Client: The target is a Bacteroidota superfamily II DNA or RNA helicase, possibly just one domain of it: MSDFSDWEVIDTYSTRQAVEDGFLVRVDQKISKEAGIKYPVYLTRAVWDKYVELPKDFGGVQDLDGRLWDVLFMFMFAARSCDSSTLMYKLNVVLADKGDWEPNEEVDPDLDHNRTIRLVTLKSVIQAQDFDDPSPAIFIMKPSED

The starting design is a 92-residue minibinder: SKKFRRSSDDSLYPPEMRALLKEFSRLIQGGTPEEVKEVIEKIIKLAAKNIKEYWEEYEKTDDPDEKEYLFLKIRFAAKLLKMFLKERERRQ

How does it sit on the target?

Consultant: All structures and outcomes here are computed predictions, with nothing measured in a lab. On binder helix 1, L21 rests on target F73, and F24 on target F73, M76 and F77. From helix 3, M83 and F84 also meet target F77, while L72 and F76 lie against target I117. Binder K79, K82 and E87 form salt bridges.

Client: What does D9V do in the binder's N-terminal loop?

Consultant: D9 has no lasting contact with the target. The mutation is predicted to be tolerated, with no real change, so the starting design remains the parent, the best design so far. Valine only grazes target D63, probably too lightly to matter.

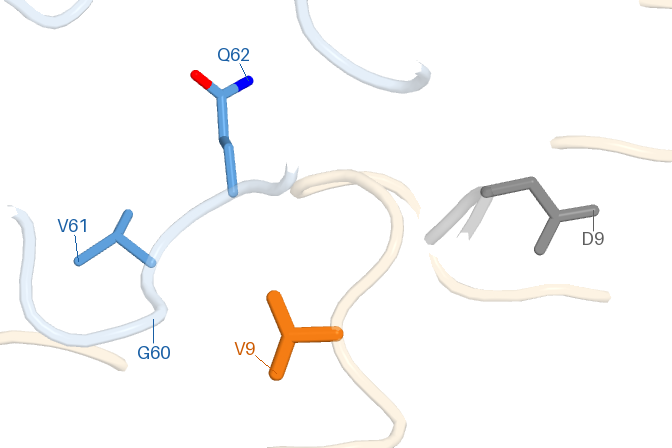
D9V near target G60, V61 and Q62, with the old side chain gray, the new one orange and target residues blue. Only one of the repeated predictions is pictured each time, with dashes for its possible hydrogen bonds; the discussion ignores those that don't recur across predictions.

Client: And F84I, in helix 3?

Consultant: F84 leans on target F77. This candidate underperforms in silico and is set aside. Isoleucine keeps no steady hold on the target, which suggests that a shorter, branched side chain cannot match the ring's reach.

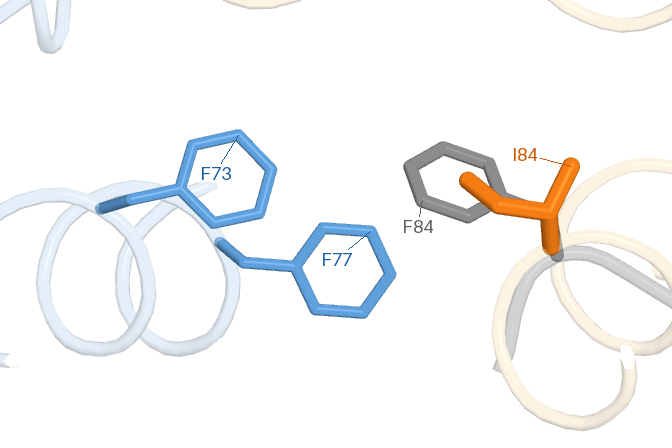
F84I with target F73 and F77.

Client: What about R90A, near the binder's C-terminus?

Consultant: R90 sits close to another positive charge, target R80. The mutation is predicted to impair binding. Alanine makes no contact, and binder Y69, R75 and E87 lose packing against target V61, I117 and R80, respectively. Those losses may outweigh any relief from repulsion.

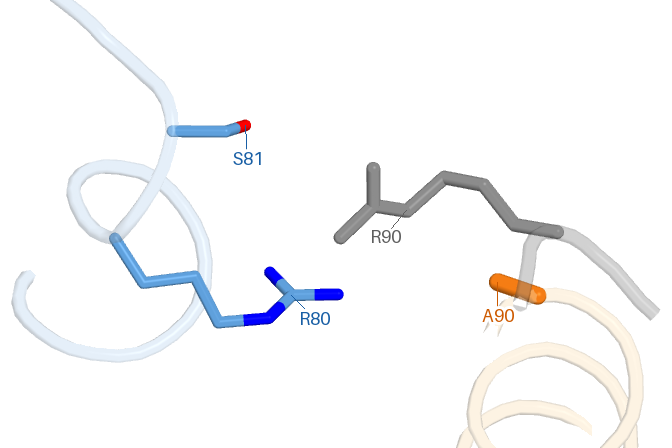
R90A with target R80 and S81.

Client: How does D10W fare in the loop?

Consultant: D10 only brushes target D63. The candidate outperforms the parent in silico and takes its place. W10 lies against target D65, G66 and W69, with a backbone hydrogen bond to D63, and binder L21 now reaches target W69 too. The broad indole ring probably covers surface that aspartate leaves exposed.

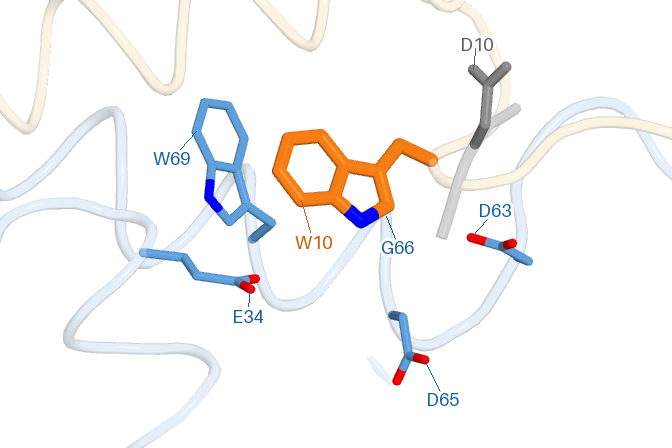
D10W with target E34, D63, D65, G66 and W69.

Client: What happens with F84G?

Consultant: This removes the helix 3 ring that meets target F77. It is predicted to be severely damaging, and no reliable bound arrangement emerges. Glycine likely leaves a hole and loosens the helix. As with isoleucine, the ring seems hard to replace.

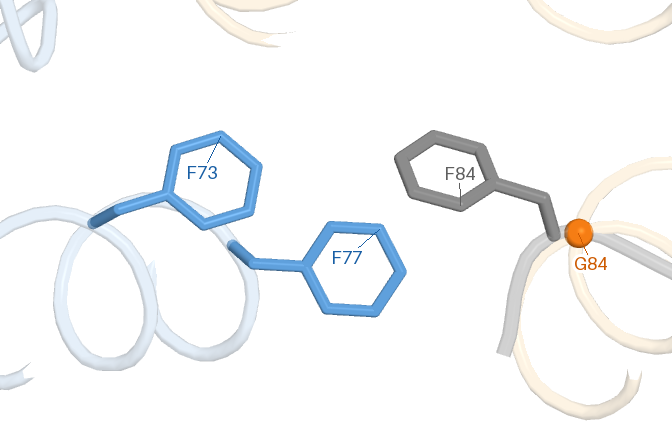
F84G with target F73 and F77.

Client: And L72Q, earlier in that helix?

Consultant: L72 nestles against target V61 and I117. The candidate underperforms in silico. Glutamine hydrogen-bonds to target N114 instead, the binder shifts, and its W10 comes away from target D65, G66 and W69. The polar contact apparently cannot repay the lost packing.

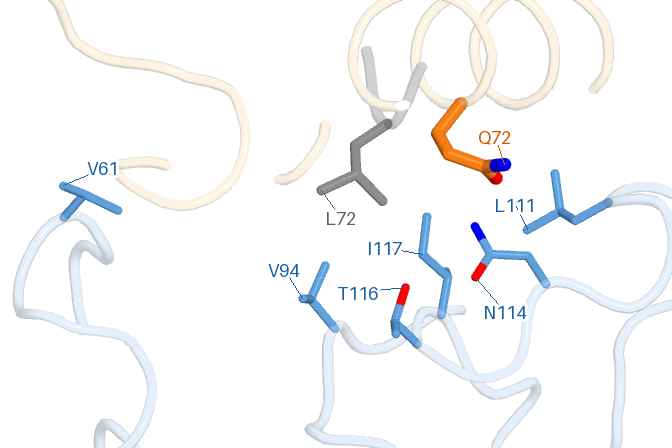
L72Q with target V61, V94, L111, N114, T116 and I117.

Client: What does F4Y do near the binder's N-terminus?

Consultant: F4 skims target G60. The mutation is predicted to be neutral and is not carried forward. Tyrosine settles against target G59, G60 and V61, while binder W10 loses target D65, so gain and loss may cancel.

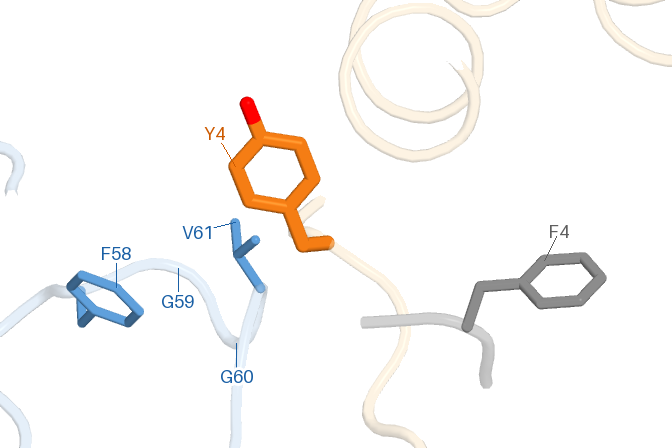
F4Y with target F58, G59, G60 and V61.

Client: How about K22R, in helix 1?

Consultant: K22 lies against target E34. Arginine is predicted to impair binding. It makes only glancing contact with target E34 and W69, and binder W10, R75 and K82 each lose some packing. The charge is unchanged, so the bulkier tip may be the problem.

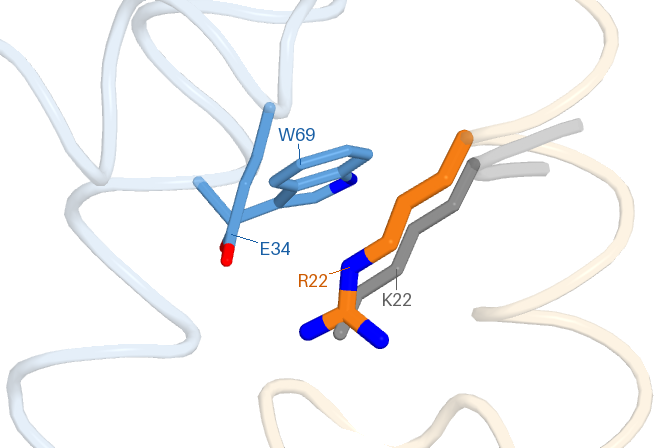
K22R with target E34 and W69.

Client: And R6P, in the loop?

Consultant: R6 has only a faint contact with target G60. Proline is predicted to improve binding, making R6P/D10W the parent. P6 itself just brushes target F58 and V94, but the binder repositions, bringing its S7 onto target F58 and its S8 onto target G66 and R67. Some contacts go, including binder S25's hydrogen bond to target A35. Proline restricts the backbone and may favor a loop shape that seats its neighbors.

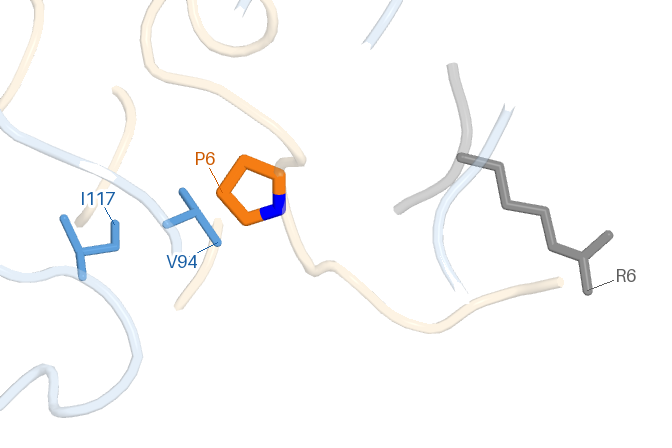
R6P with target V94 and I117.

Client: What comes of L21W?

Consultant: L21, in helix 1, sits against target F73. This candidate underperforms badly in silico, with no dependable placement on the target. That leaves no new contacts to inspect, but tryptophan is plausibly too large for a space that leucine already fills.

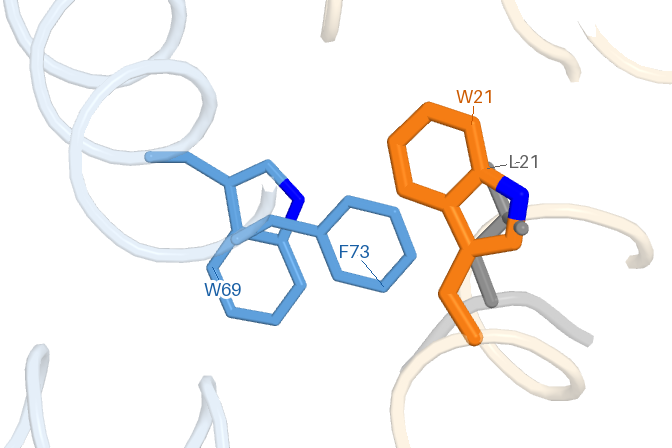
L21W with target W69 and F73.

Client: And M83I, in helix 3?

Consultant: M83 touches target M74 and F77. The mutation is predicted to impair binding greatly. Isoleucine keeps F77 but loses M74, and the binder shifts, with its S7 and S8 losing their packing. Methionine's long, flexible chain probably reaches where a branched one cannot.

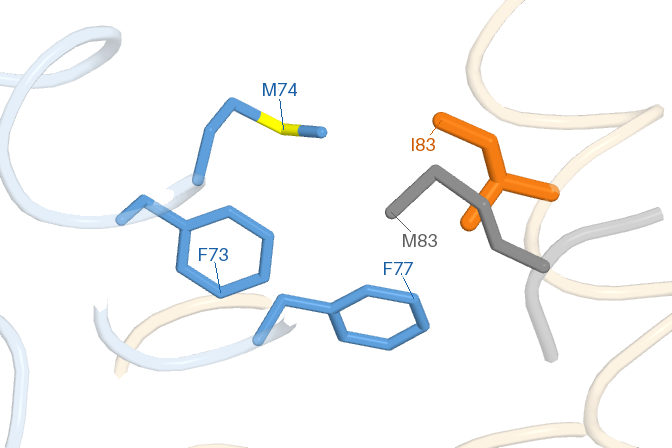
M83I with target F73, M74 and F77.

Client: What about R5N, beside the loop's proline?

Consultant: R5 only grazes target D57. Asparagine is predicted to be highly damaging. It finds no stable partner, and binder S7 and S8 leave their sites, although helix 1 gains polar contacts in the shifted pose. R5's faint contact does not explain so large an effect.

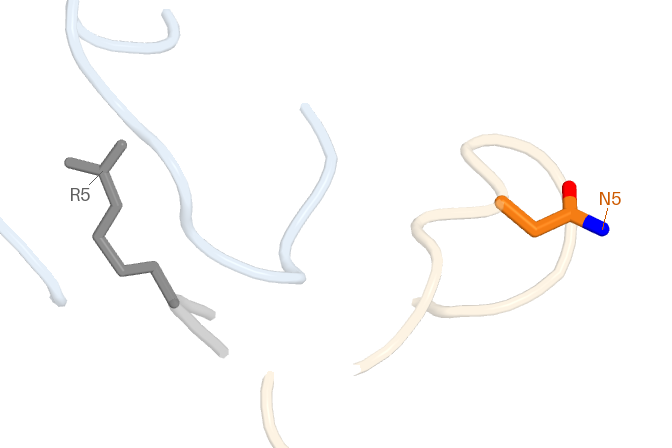
R5N, with no target residue near enough to be drawn.

Client: How does S8N do?

Consultant: In the parent's loop, S8 fits against target G66 and R67. The candidate underperforms by a wide margin in silico. Asparagine holds no contact, the pose changes, binder S7 leaves target F58, and binder D9 loses a backbone hydrogen bond to target D70. There may be room here only for a very small residue.

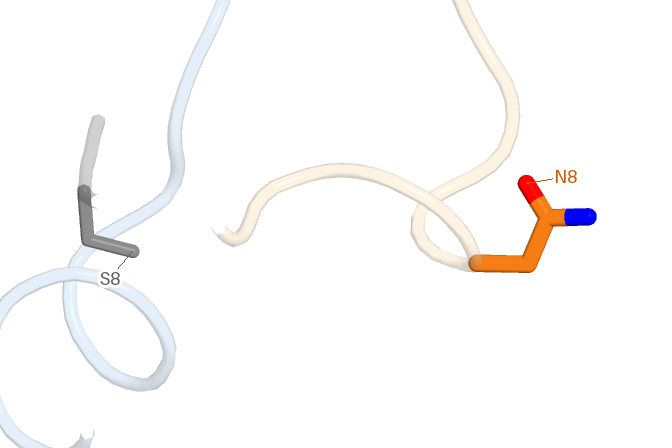
S8N, with no target residue close enough to show.

Client: And E68A, in helix 3?

Consultant: E68 hydrogen-bonds to target N114. Replacing it is predicted to be damaging. Alanine does not engage the target, and binder D9 also slips off target N92. The likely cost is the hydrogen bond, which a methyl group cannot make.

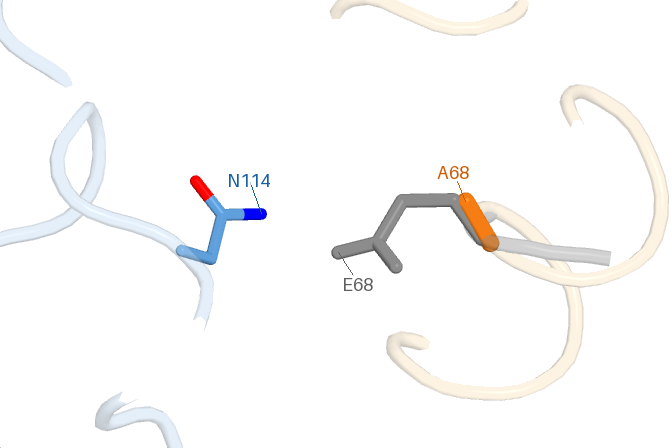
E68A with target N114.

Client: What does F24Y do in helix 1?

Consultant: F24 lies among target F73, M76 and F77. Tyrosine underperforms in silico. It keeps the same partners, and only binder D9's contact with target N92 disappears, so the contacts explain little. A hydroxyl may be costly in these nonpolar surroundings.

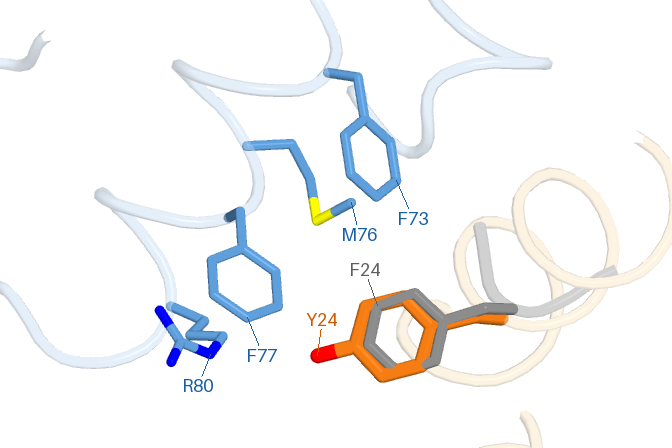
F24Y with target F73, M76, F77 and R80.

Client: What about S8V?

Consultant: This again replaces the loop serine resting on target G66 and R67. It is predicted to impair binding sharply. Valine meets target V61 instead, and the shifted binder loses S7's packing on target F58 and D9's backbone bond to target D70. Polar asparagine and nonpolar valine both dislodge the loop, which points to size as the constraint.

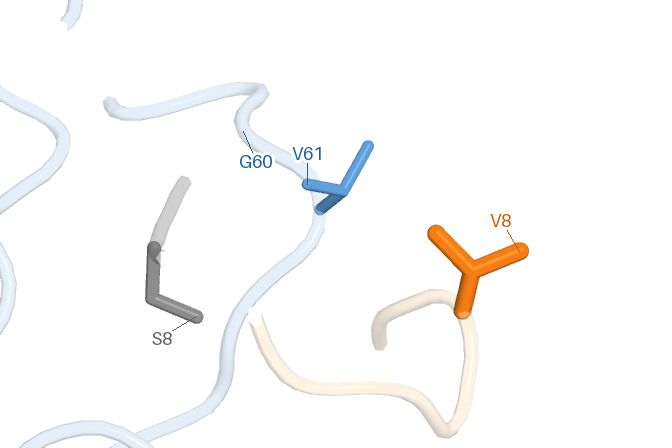
S8V with target G60 and V61.

Client: And S7P, next door?

Consultant: S7 rests on target F58, hydrogen-bonds to target D63 and has a backbone hydrogen bond with target R67. The mutation is predicted to be very damaging. Proline keeps none of this, the binder moves, and its S8 and D9 lose contacts too. Lacking both a hydroxyl and a backbone NH, proline probably cannot support the same bonds or loop shape.

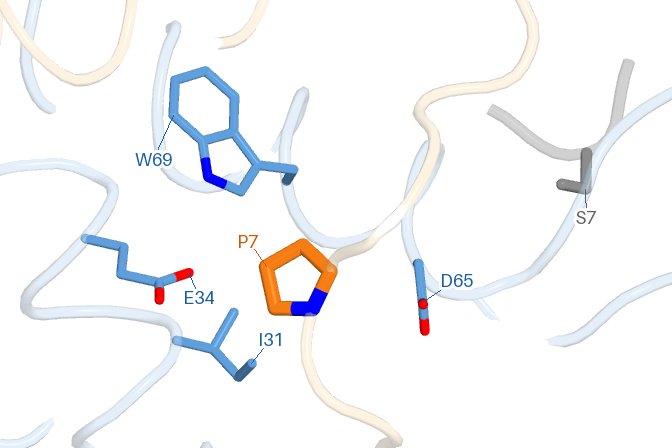
S7P with target I31, E34, D65 and W69.

Client: How does R75V fare in helix 3?

Consultant: R75 hydrogen-bonds to the backbone of target D110 and leans on target L111. Valine is predicted to be advantageous and joins the parent. It retains the L111 contact, while binder K79 trades a hydrogen bond with target N92 for a salt bridge with D110. Removing the nearby arginine may free that acid to pair with the lysine.

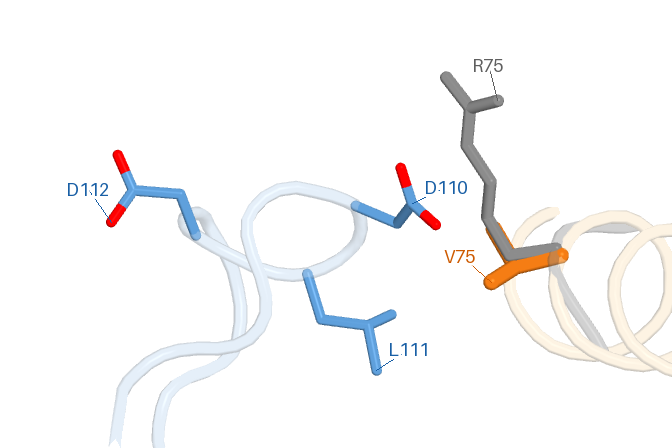
R75V with target D110, L111 and D112.

Client: Which design ranks best overall?

Consultant: R6P/D10W/R75V, which far outperforms the starting design in silico and has a confidently predicted interface. Its sequence is: SKKFRPSSDWSLYPPEMRALLKEFSRLIQGGTPEEVKEVIEKIIKLAAKNIKEYWEEYEKTDDPDEKEYLFLKIVFAAKLLKMFLKERERRQ

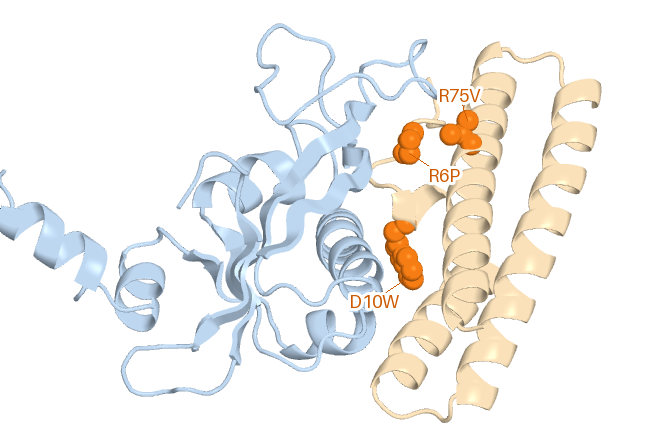
The whole final complex, with the target pale blue, the binder pale orange and the R6P/D10W/R75V side chains as orange spheres.

Client: So what does this target want from a binder?

Consultant: The predictions favor a closely fitted hydrophobic face over target F73, M74, M76 and F77: leucine at binder position 21, phenylalanine at 24 and 84, and methionine at 83. Nonpolar binder L72, V75 and F76 cover the patch around target L111 and I117. Beside it, they favor a hydrogen-bonding glutamate at binder 68 for target H113 and N114, and the best design pairs its K79 with target D108 and D110.

In the binder's loop, they favor arginine at 5, proline at 6, small serines at 7 and 8, and tryptophan at 10. This stretch lies along target F58, G66, R67 and W69, with backbone hydrogen bonds from binder D9 and W10 to target D70.

They disfavor enlarging binder S8, putting proline at 7, shrinking F84, adding bulk at 21 or adding polarity at 24 or 72. Even conservative swaps such as M83I and K22R, or removing an apparent charge clash with R90A, are predicted to weaken binding.